Our target was a CutA-like periplasmic cation tolerance protein from Fokinia, and the site of interest spanned two helical stretches and an adjoining loop.

The target sequence: MISIIYTTFQTTHDAKEIAMKILHEKLAFCVNLIPGAQSFYLSEGKMQNIEEVVLLIKTVEKCEDNLMKFISVHHPYDIPFIAKIASIPKDKCNDLYVNWLQTSEQHNFS

The starting binder, a nanobody: DVQLQASGGGSVQAGGSLRLSCVASQNLFDFQAMGWYRQVPGSQRERVALIDGGDTFYAGSVEGRFTISRDNAKNSIYLQMNNLKPEDSAVYYCRAYKDRHYWGQGTQVTVSS

Folding the sequences together gives this model.
């Protein structure tokens, strides 16, 4: 199973810093940074509108708990949103990517 | 219960330096991460620096000017703030993670032109 974890950051600097650490710690195989998200929410009855950077983190099921904890511990927000948004069977992903991921798994967990 | 005591704030002219201290009620080995946040009235708290083992994280606005460090013997973390700017004026809070996040009381830093 390939898992996609979603979280957001206020700045590209914060997002990039965490993304590089996640990969260095072998908690994921690929991280996408998507800047320019517009986030709307109510706070104390007032509409808030902020710009955020979306992180999409591609990992495997066995890394999920450690990855979620790592993000929670190091996230700059007081109350961050951190969630698994997809669980993808490997037979629903293209062969070249699955082969690359399996090779990377063997190196990370051997 | 975890208690964090922040100190070292004060007034300084731009270009000056301050060192903040945060003393924990438990051994620092009990914490997985510790750090500094700051808040200006009317704004959210923003992370300034974080230390977890050998890893450090800095806000872009302070990178190269601020240094977080740890002294396990004194159960303390520090924030060395060099080349201070008026925009660094804020209440600074220390935070630590064990089973959840714990906050210290704030210490005021004021940087005048």
């Amino acid at each position: 199973m390939i898992s996609i974890i979603y979280t957001t950051f206020q700045t590209t600097h914060d997002a990039k810093e965490i993304a590089m650490k996640i990969l260095h710690e072998k908690l994921a195989f690929c991280v996408n940074l998507i800047p320019g998200a517009q986030s709307f929410y109510l706070s104390e009855g007032k509409m808030q509108n902020i710009e955020e950077v979306v992180l999409l983190i591609k990992t495997v099921e066995k890394c999920e708990d450690n990855l979620m904890k790592f993000i929670s511990v190091h996230h700059p927000y007081d109350i961050p949103f951190i969630a698994k948004i997809a669980s993808i069977p490997k037979d629903k992903c293209n062969d070249l990517y699955v082969n690359w991921l399996q090779t990377s798994e063997q190196h990370n967990f051997s | 219960d975890v208690q964090l005591q922040a100190s070292g704030g004060g007034s300084v002219q731009a270009g000056g330096s301050l060192r903040l201290s945060c003393v924990a009620s438990q051994n620092l080995f009990d914490f997985q991460a510790m750090g500094w946040y700051r808040q200006v009235p009317g704004s959210q708290r923003e992370r300034v620096a974080l230390i977890d083992g050998g890893d450090t994280f800095y806000a872009g606005s302070v990178e190269g000017r601020f240094t977080i460090s740890r002294d396990n013997a004194k159960n303390s973390i520090y924030l060395q703030m060099n080349n201070l700017k008026p925009e660094d004026s804020a209440v600074y809070y220390c935070r630590a993670y064990k089973d959840r996040h714990y906050w210290g009381q704030g210490t005021q830093v004021t940087v005048s032109s």

The helices offered charged residues such as E17, K21 and E25 alongside F70, S72, V73 and H74, and the loop ran through P76 and D78. We number both chains sequentially, without an antibody scheme. All structures and binding outcomes here were computed predictions, not measurements, and only experiments could confirm them.

Each variant was compared with the best design up to that point, the baseline. Our first baseline was the starting nanobody, which could not be placed reliably on the target.

## Variant 1: A33G/D55T/Y58L

We began with A33G in the binder's CDR1 and D55T/Y58L in CDR2, none of which had known contacts beforehand. The combination was expected to reduce affinity. Its placement was uncertain too, leaving no structural explanation.

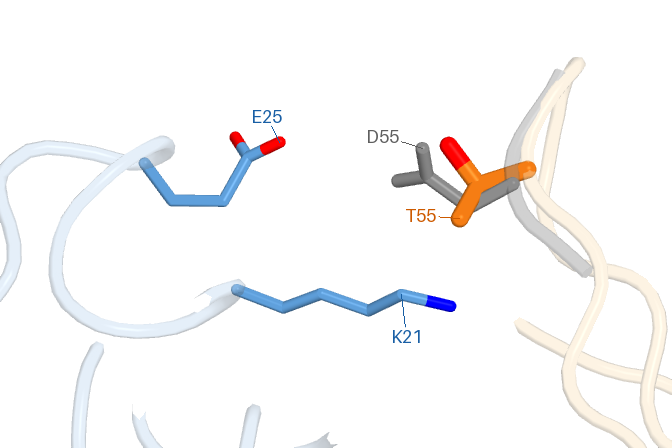
D55T is shown near K21 and E25, with the old side chain gray, the new one orange and target residues blue. These views use one predicted model apiece and draw its polar contacts as dashes; the text counts only contacts that most of the models share.

## Variant 2: D55Q/F57E/Y97V

Next, D55Q/F57E/Y97V removed two aromatic rings and shifted a negative charge along CDR2, again at positions without established partners. Affinity was expected to fall. No trustworthy binding mode emerged, so we could not blame any one substitution.

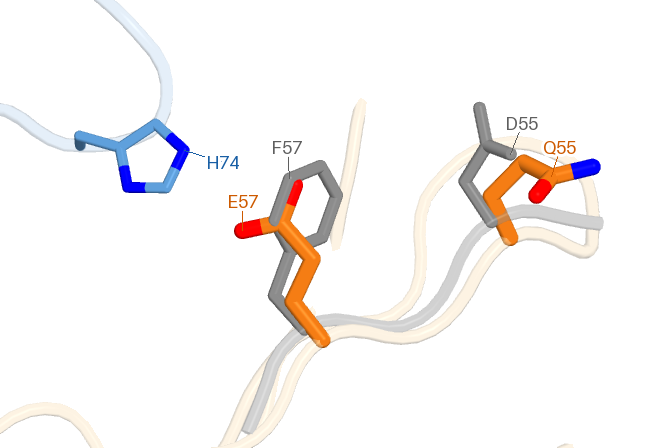
F57E and D55Q appear with target H74, the old binder overlaid on the new pose.

## Variant 3: Y97L

Y97L alone replaced a CDR3 tyrosine whose contacts were unknown. It was expected to reduce affinity. Leucine gave no dependable pose either, and the reason for the decline stayed open.

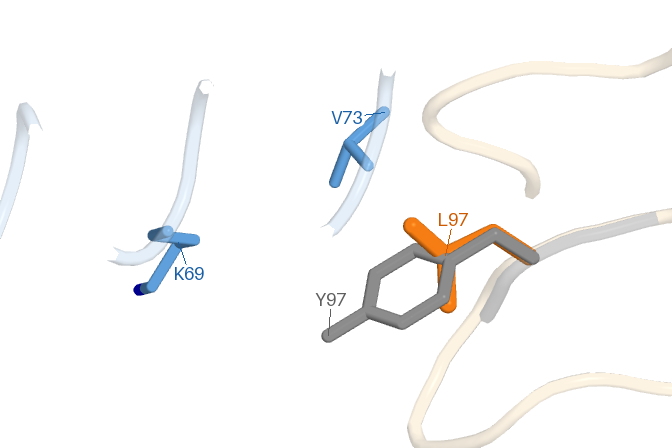
Y97L is drawn with target K69 and V73.

## Variant 4: A33S/D55E/F57V

A33S/D55E/F57V added a hydroxyl, lengthened an acid and shrank a hydrophobic side chain, all without an interface to refer to. The prediction was for lower affinity, and the complex remained too uncertain to say why.

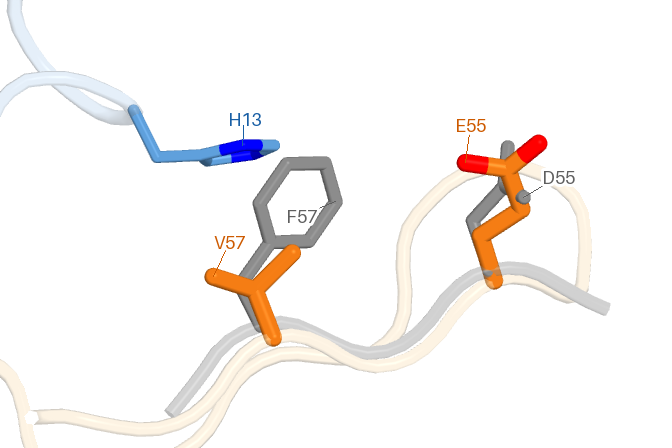
F57V and D55E are shown with target H13, the old binder superimposed on the new pose.

## Variant 5: R95E

R95E reversed a charge at the base of CDR3, where the arginine had no assigned partner. This was expected to weaken binding. With neither design reliably docked, contacts could not account for it, and we kept the starting nanobody.

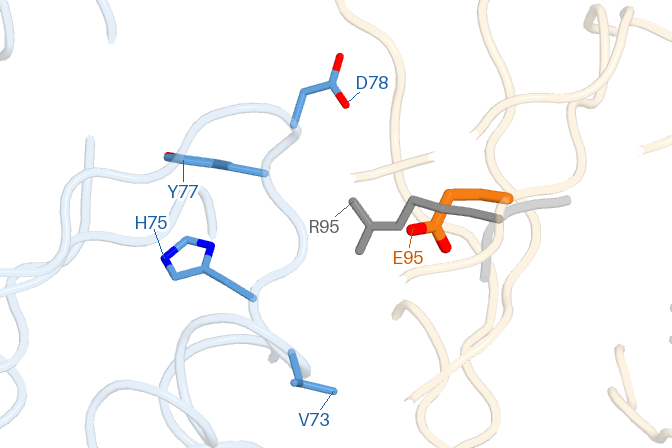
R95E is seen with target V73, H75, Y77 and D78.

## Variant 6: D55Y/Y97R/R100T

D55Y/Y97R/R100T changed one residue in CDR2 and two in CDR3, none with defined contacts. Together they were expected to enhance affinity greatly, and this became the baseline.

Now we had an interface to read. The binder's Y55 lay against the target's K21, E25 and F70 and hydrogen-bonded to E25. R97 hydrogen-bonded to target S72 and rested on V73, while T100 made no lasting contact. Plausibly, the two loops had each found an anchor, and losing the acid at 55 avoided repulsion from E25. This variant alone could not divide the credit.

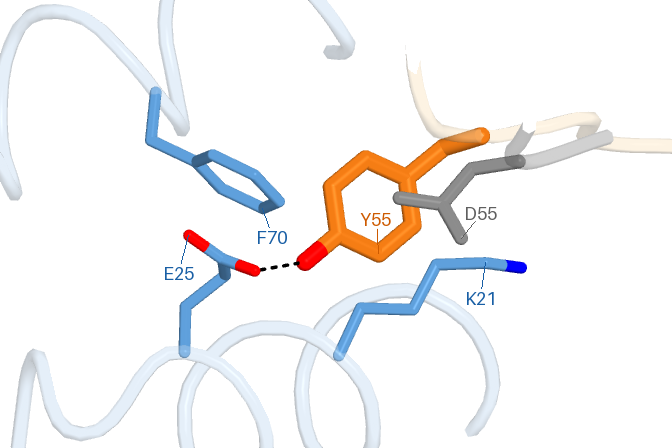
D55Y is shown with target K21, E25 and F70.

## Variant 7: A33M/L50K/D52S

Then came A33M/L50K/D52S. The binder's A33 had only grazed target V73, but L50 and D52 both sat against H74, with D52 also hydrogen-bonding to it. A large loss of affinity was expected. The binder no longer held a reliable position, perhaps because two partners of H74 had changed at once.

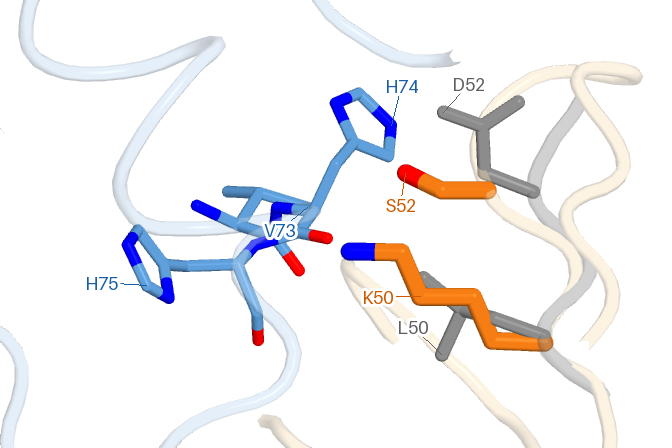
D52S and L50K appear with target V73, H74 and H75, the variant overlaid on the earlier design's pose.

## Variant 8: D52R/Y55K/Y58L

D52R/Y55K/Y58L altered three CDR2 residues. D52 had engaged target H74, Y55 had covered K21, E25 and F70, and the Y58 backbone had hydrogen-bonded to E17. The set was expected to reduce affinity sharply, and the pose became uncertain. Two new positive charges near the target's K21 and H74 may have been unwelcome, though neither was tested alone.

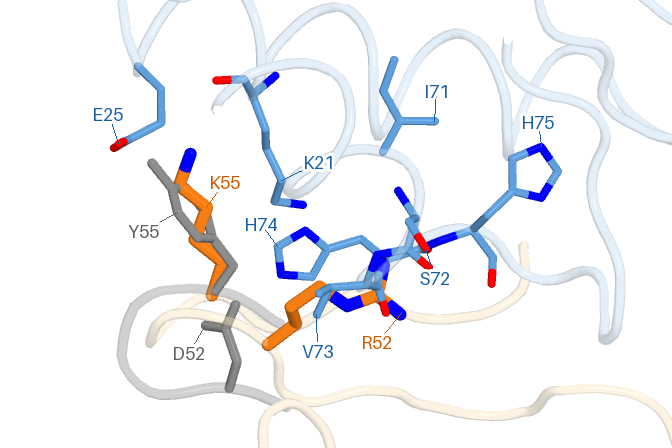
Y55K and D52R are superimposed on the earlier design's pose, with target residues including K21, E25 and H74.

## Variant 9: F29D

F29D put an acid in place of a CDR1 phenylalanine that had no consistent contact with the target. Affinity was expected to stay about the same, so the baseline stood. The aspartate also stayed clear, which probably explained why so drastic a chemical change mattered so little.

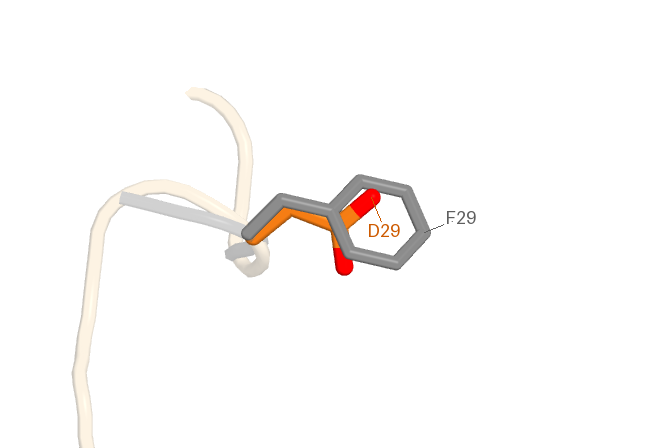
F29D is shown with no target residue close enough to draw.

## Variant 10: H101F

In CDR3, H101F replaced a histidine that just brushed target D78. The substitution was expected to enhance affinity, and we carried it forward. Phenylalanine settled more fully against D78, so the gain may have come from closer packing along the target's loop.

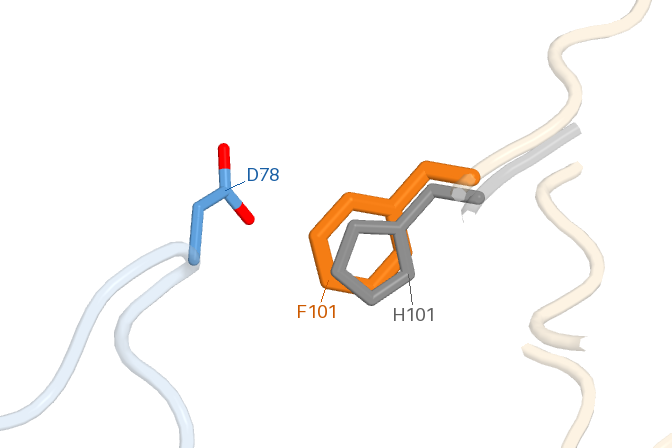
H101F is drawn with target D78.

## Variant 11: R97I

R97I exchanged an arginine that had hydrogen-bonded to both the side chain and backbone of target S72 while leaning on V73. Expected affinity dropped steeply. Isoleucine made neither bond and scarcely reached V73. This single substitution suggested that the position needed arginine's length and hydrogen-bond donors.

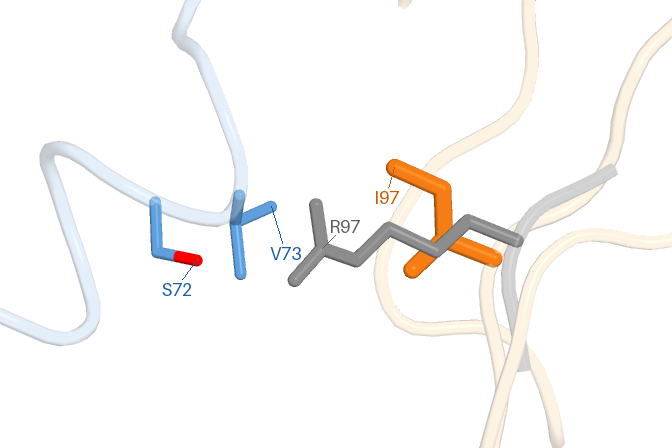
R97I is shown with target S72 and V73.

## Variant 12: Q32M/L50Q/F101R

Q32M/L50Q/F101R touched all three CDRs, where Q32 had contacted target V73, L50 had contacted H74 and F101 had contacted D78. It was expected to reduce affinity greatly.

M32 kept the V73 contact. Q50 traded packing against H74 for a hydrogen bond to the V73 backbone. R101 lay against D78 and bonded to its backbone, but the binder's R95 lost its salt bridge to D78. The new hydrogen bonds apparently did not repay what had been given up.

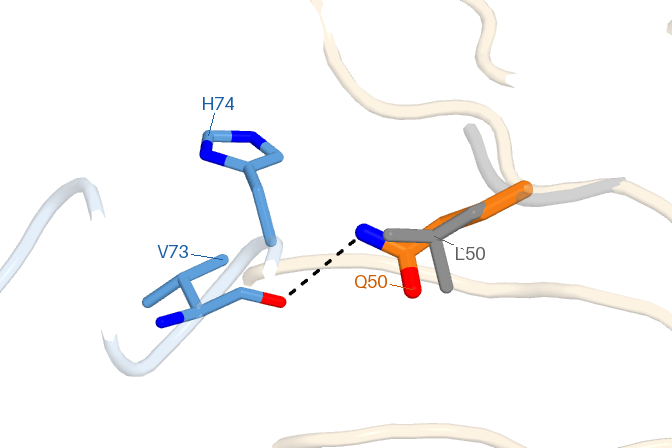
L50Q appears with target V73 and H74.

## Variant 13: Y55H/F101W

Y55H/F101W swapped two rings, the first from the patch formed by target K21, E25 and F70, the second from beside D78. Essentially no change in affinity was expected, and the baseline stayed.

H55 reproduced tyrosine's contacts, including the hydrogen bond to E25. W101 left D78 and lightly touched V73, while the binder's Y37 gained a hydrogen bond to the backbone of target P76. Small gains and losses may have cancelled.

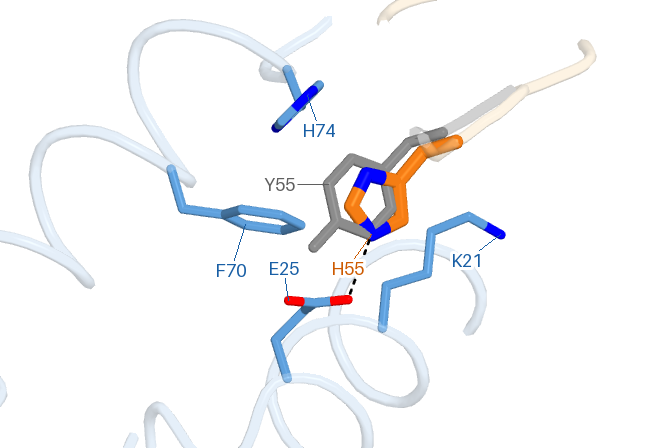
Y55H is shown with target K21, E25, F70 and H74.

## Variant 14: L50V/D52Q/Y55E

L50V/D52Q/Y55E changed two residues that had met target H74 and the tyrosine bonded to E25. Binding was expected to be much weaker, and no credible pose survived. An acid near E25 could have been repelled, and the fit around H74 could have loosened, but we could not separate these effects.

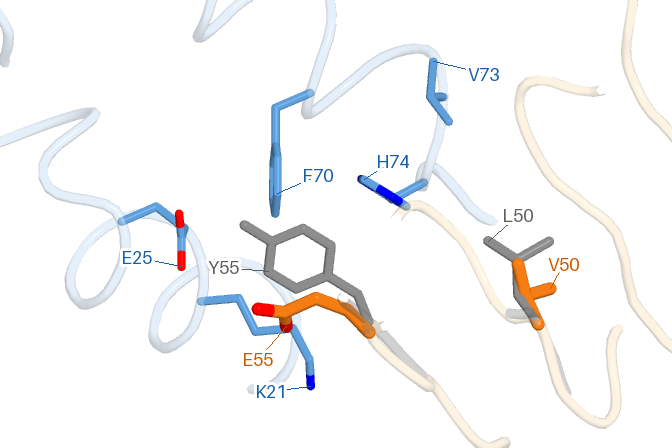
Y55E and L50V are overlaid on the earlier design's pose, with target K21, E25, F70, V73 and H74.

## Variant 15: R97Y

R97Y restored the starting tyrosine in place of the arginine that had held target S72 and V73. The reversion was expected to reduce affinity by a wide margin.

Tyrosine still lay against V73 but made no bonds to S72. Elsewhere, the binder's Q32 lost V73 and F57 lost I18. Binder R47 gained a salt bridge to target E17, and E63 moved away from that like charge, yet these changes did not compensate. As with isoleucine, the missing S72 bonds seemed the likeliest cause.

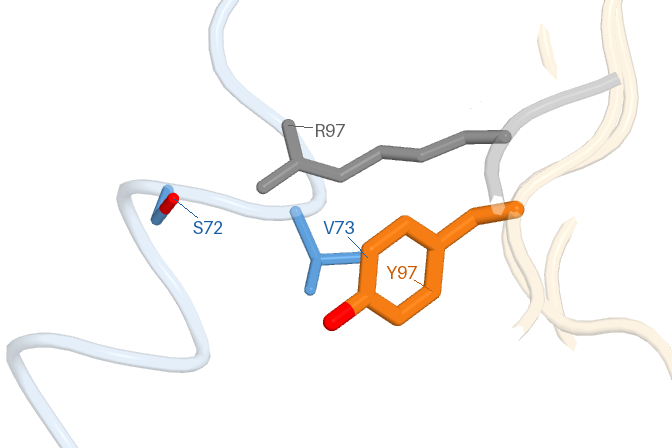
R97Y is drawn with target S72 and V73.

## Variant 16: Y55L/F101H

Y55L/F101H removed the tyrosine that had spanned target K21, E25 and F70, along with the phenylalanine against D78. The pair was expected to enhance affinity and became the baseline.

L55 contacted only F70, H101 merely skimmed D78, and the binder's R95 lost its salt bridge to D78, so the contacts did not explain the gain. However, this sequence differed from variant 6 only at position 55, and it surpassed a design that had already beaten variant 6. That pointed to leucine, perhaps as a better nonpolar fit against F70.

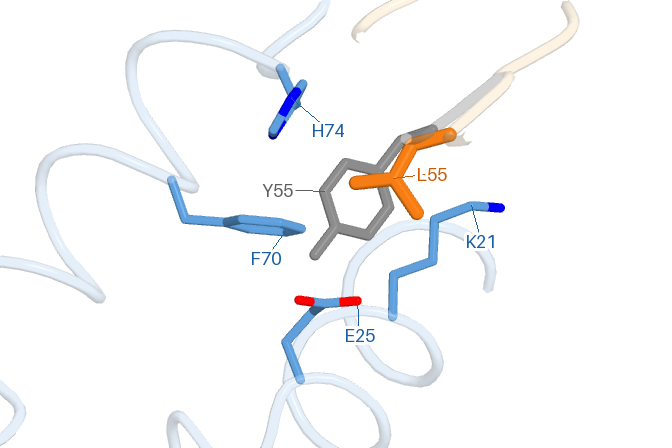
Y55L is shown with target K21, E25, F70 and H74.

## Variant 17: L50D

L50D introduced an acid where leucine had nestled against target H74. On its own, it was expected to cut affinity severely. Aspartate made only glancing contact with V73 and H74. A salt bridge from binder R47 to target E17 and a bond from the Y58 backbone to H13 did not make up for it. Losing nonpolar packing, and possibly burying a charge, were the probable costs.

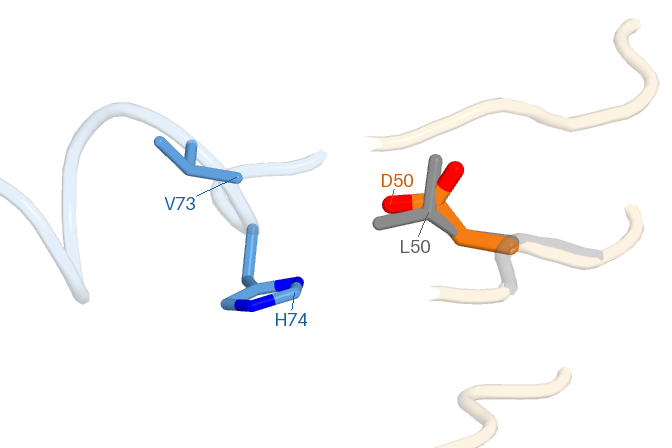
L50D appears with target V73 and H74.

## What the predictions favored

The best design overall was variant 16, carrying D55L/Y97R/R100T relative to the start. It had a confidently modelled interface and was expected to bind far more strongly than the starting nanobody.

Its sequence: DVQLQASGGGSVQAGGSLRLSCVASQNLFDFQAMGWYRQVPGSQRERVALIDGGLTFYAGSVEGRFTISRDNAKNSIYLQMNNLKPEDSAVYYCRARKDTHYWGQGTQVTVSS

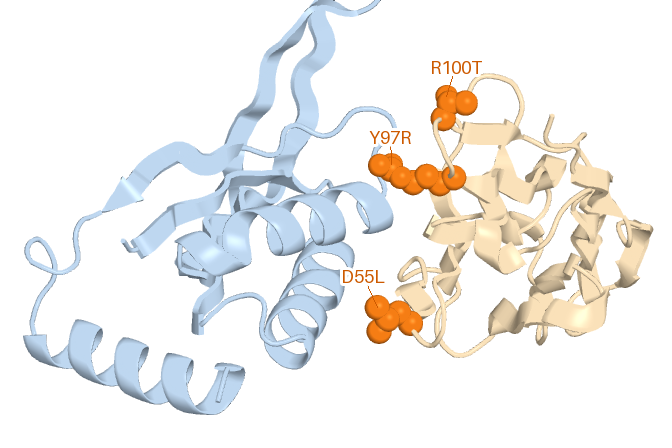
The final complex shows the target in pale blue, the binder in pale orange and the side chains that differ from the start as orange spheres.

The predictions favored a binder gripping the target's S72, V73 and H74. The clearest preferences were for arginine at binder position 97, bonding to S72, and leucine at 50, against H74. D52 also hydrogen-bonded to H74, and every variant replacing it lost its pose, although always alongside other substitutions. At 55, leucine against F70 was preferred, with tyrosine and histidine also accommodated.

Around that core, binder Q32 met V73, and F57 lay across E17, I18, K21 and H74. The backbones of T56 and Y58 bonded to K21 and E17. The framework took part too, with R47 reaching the H74 backbone and P76, and E63 bonding to H13 despite sitting near the like-charged E17. Position 29 tolerated an acid, and phenylalanine at 101 helped in one background but was absent from the best design.

The predictions argued against trading R97 for a hydrophobic or aromatic residue, putting an acid at 50 and, less certainly, replacing D52 or placing a charge at 55. Above all, they favored preserving the hydrogen bonds to S72 and the close packing around H74, even over new polar contacts elsewhere.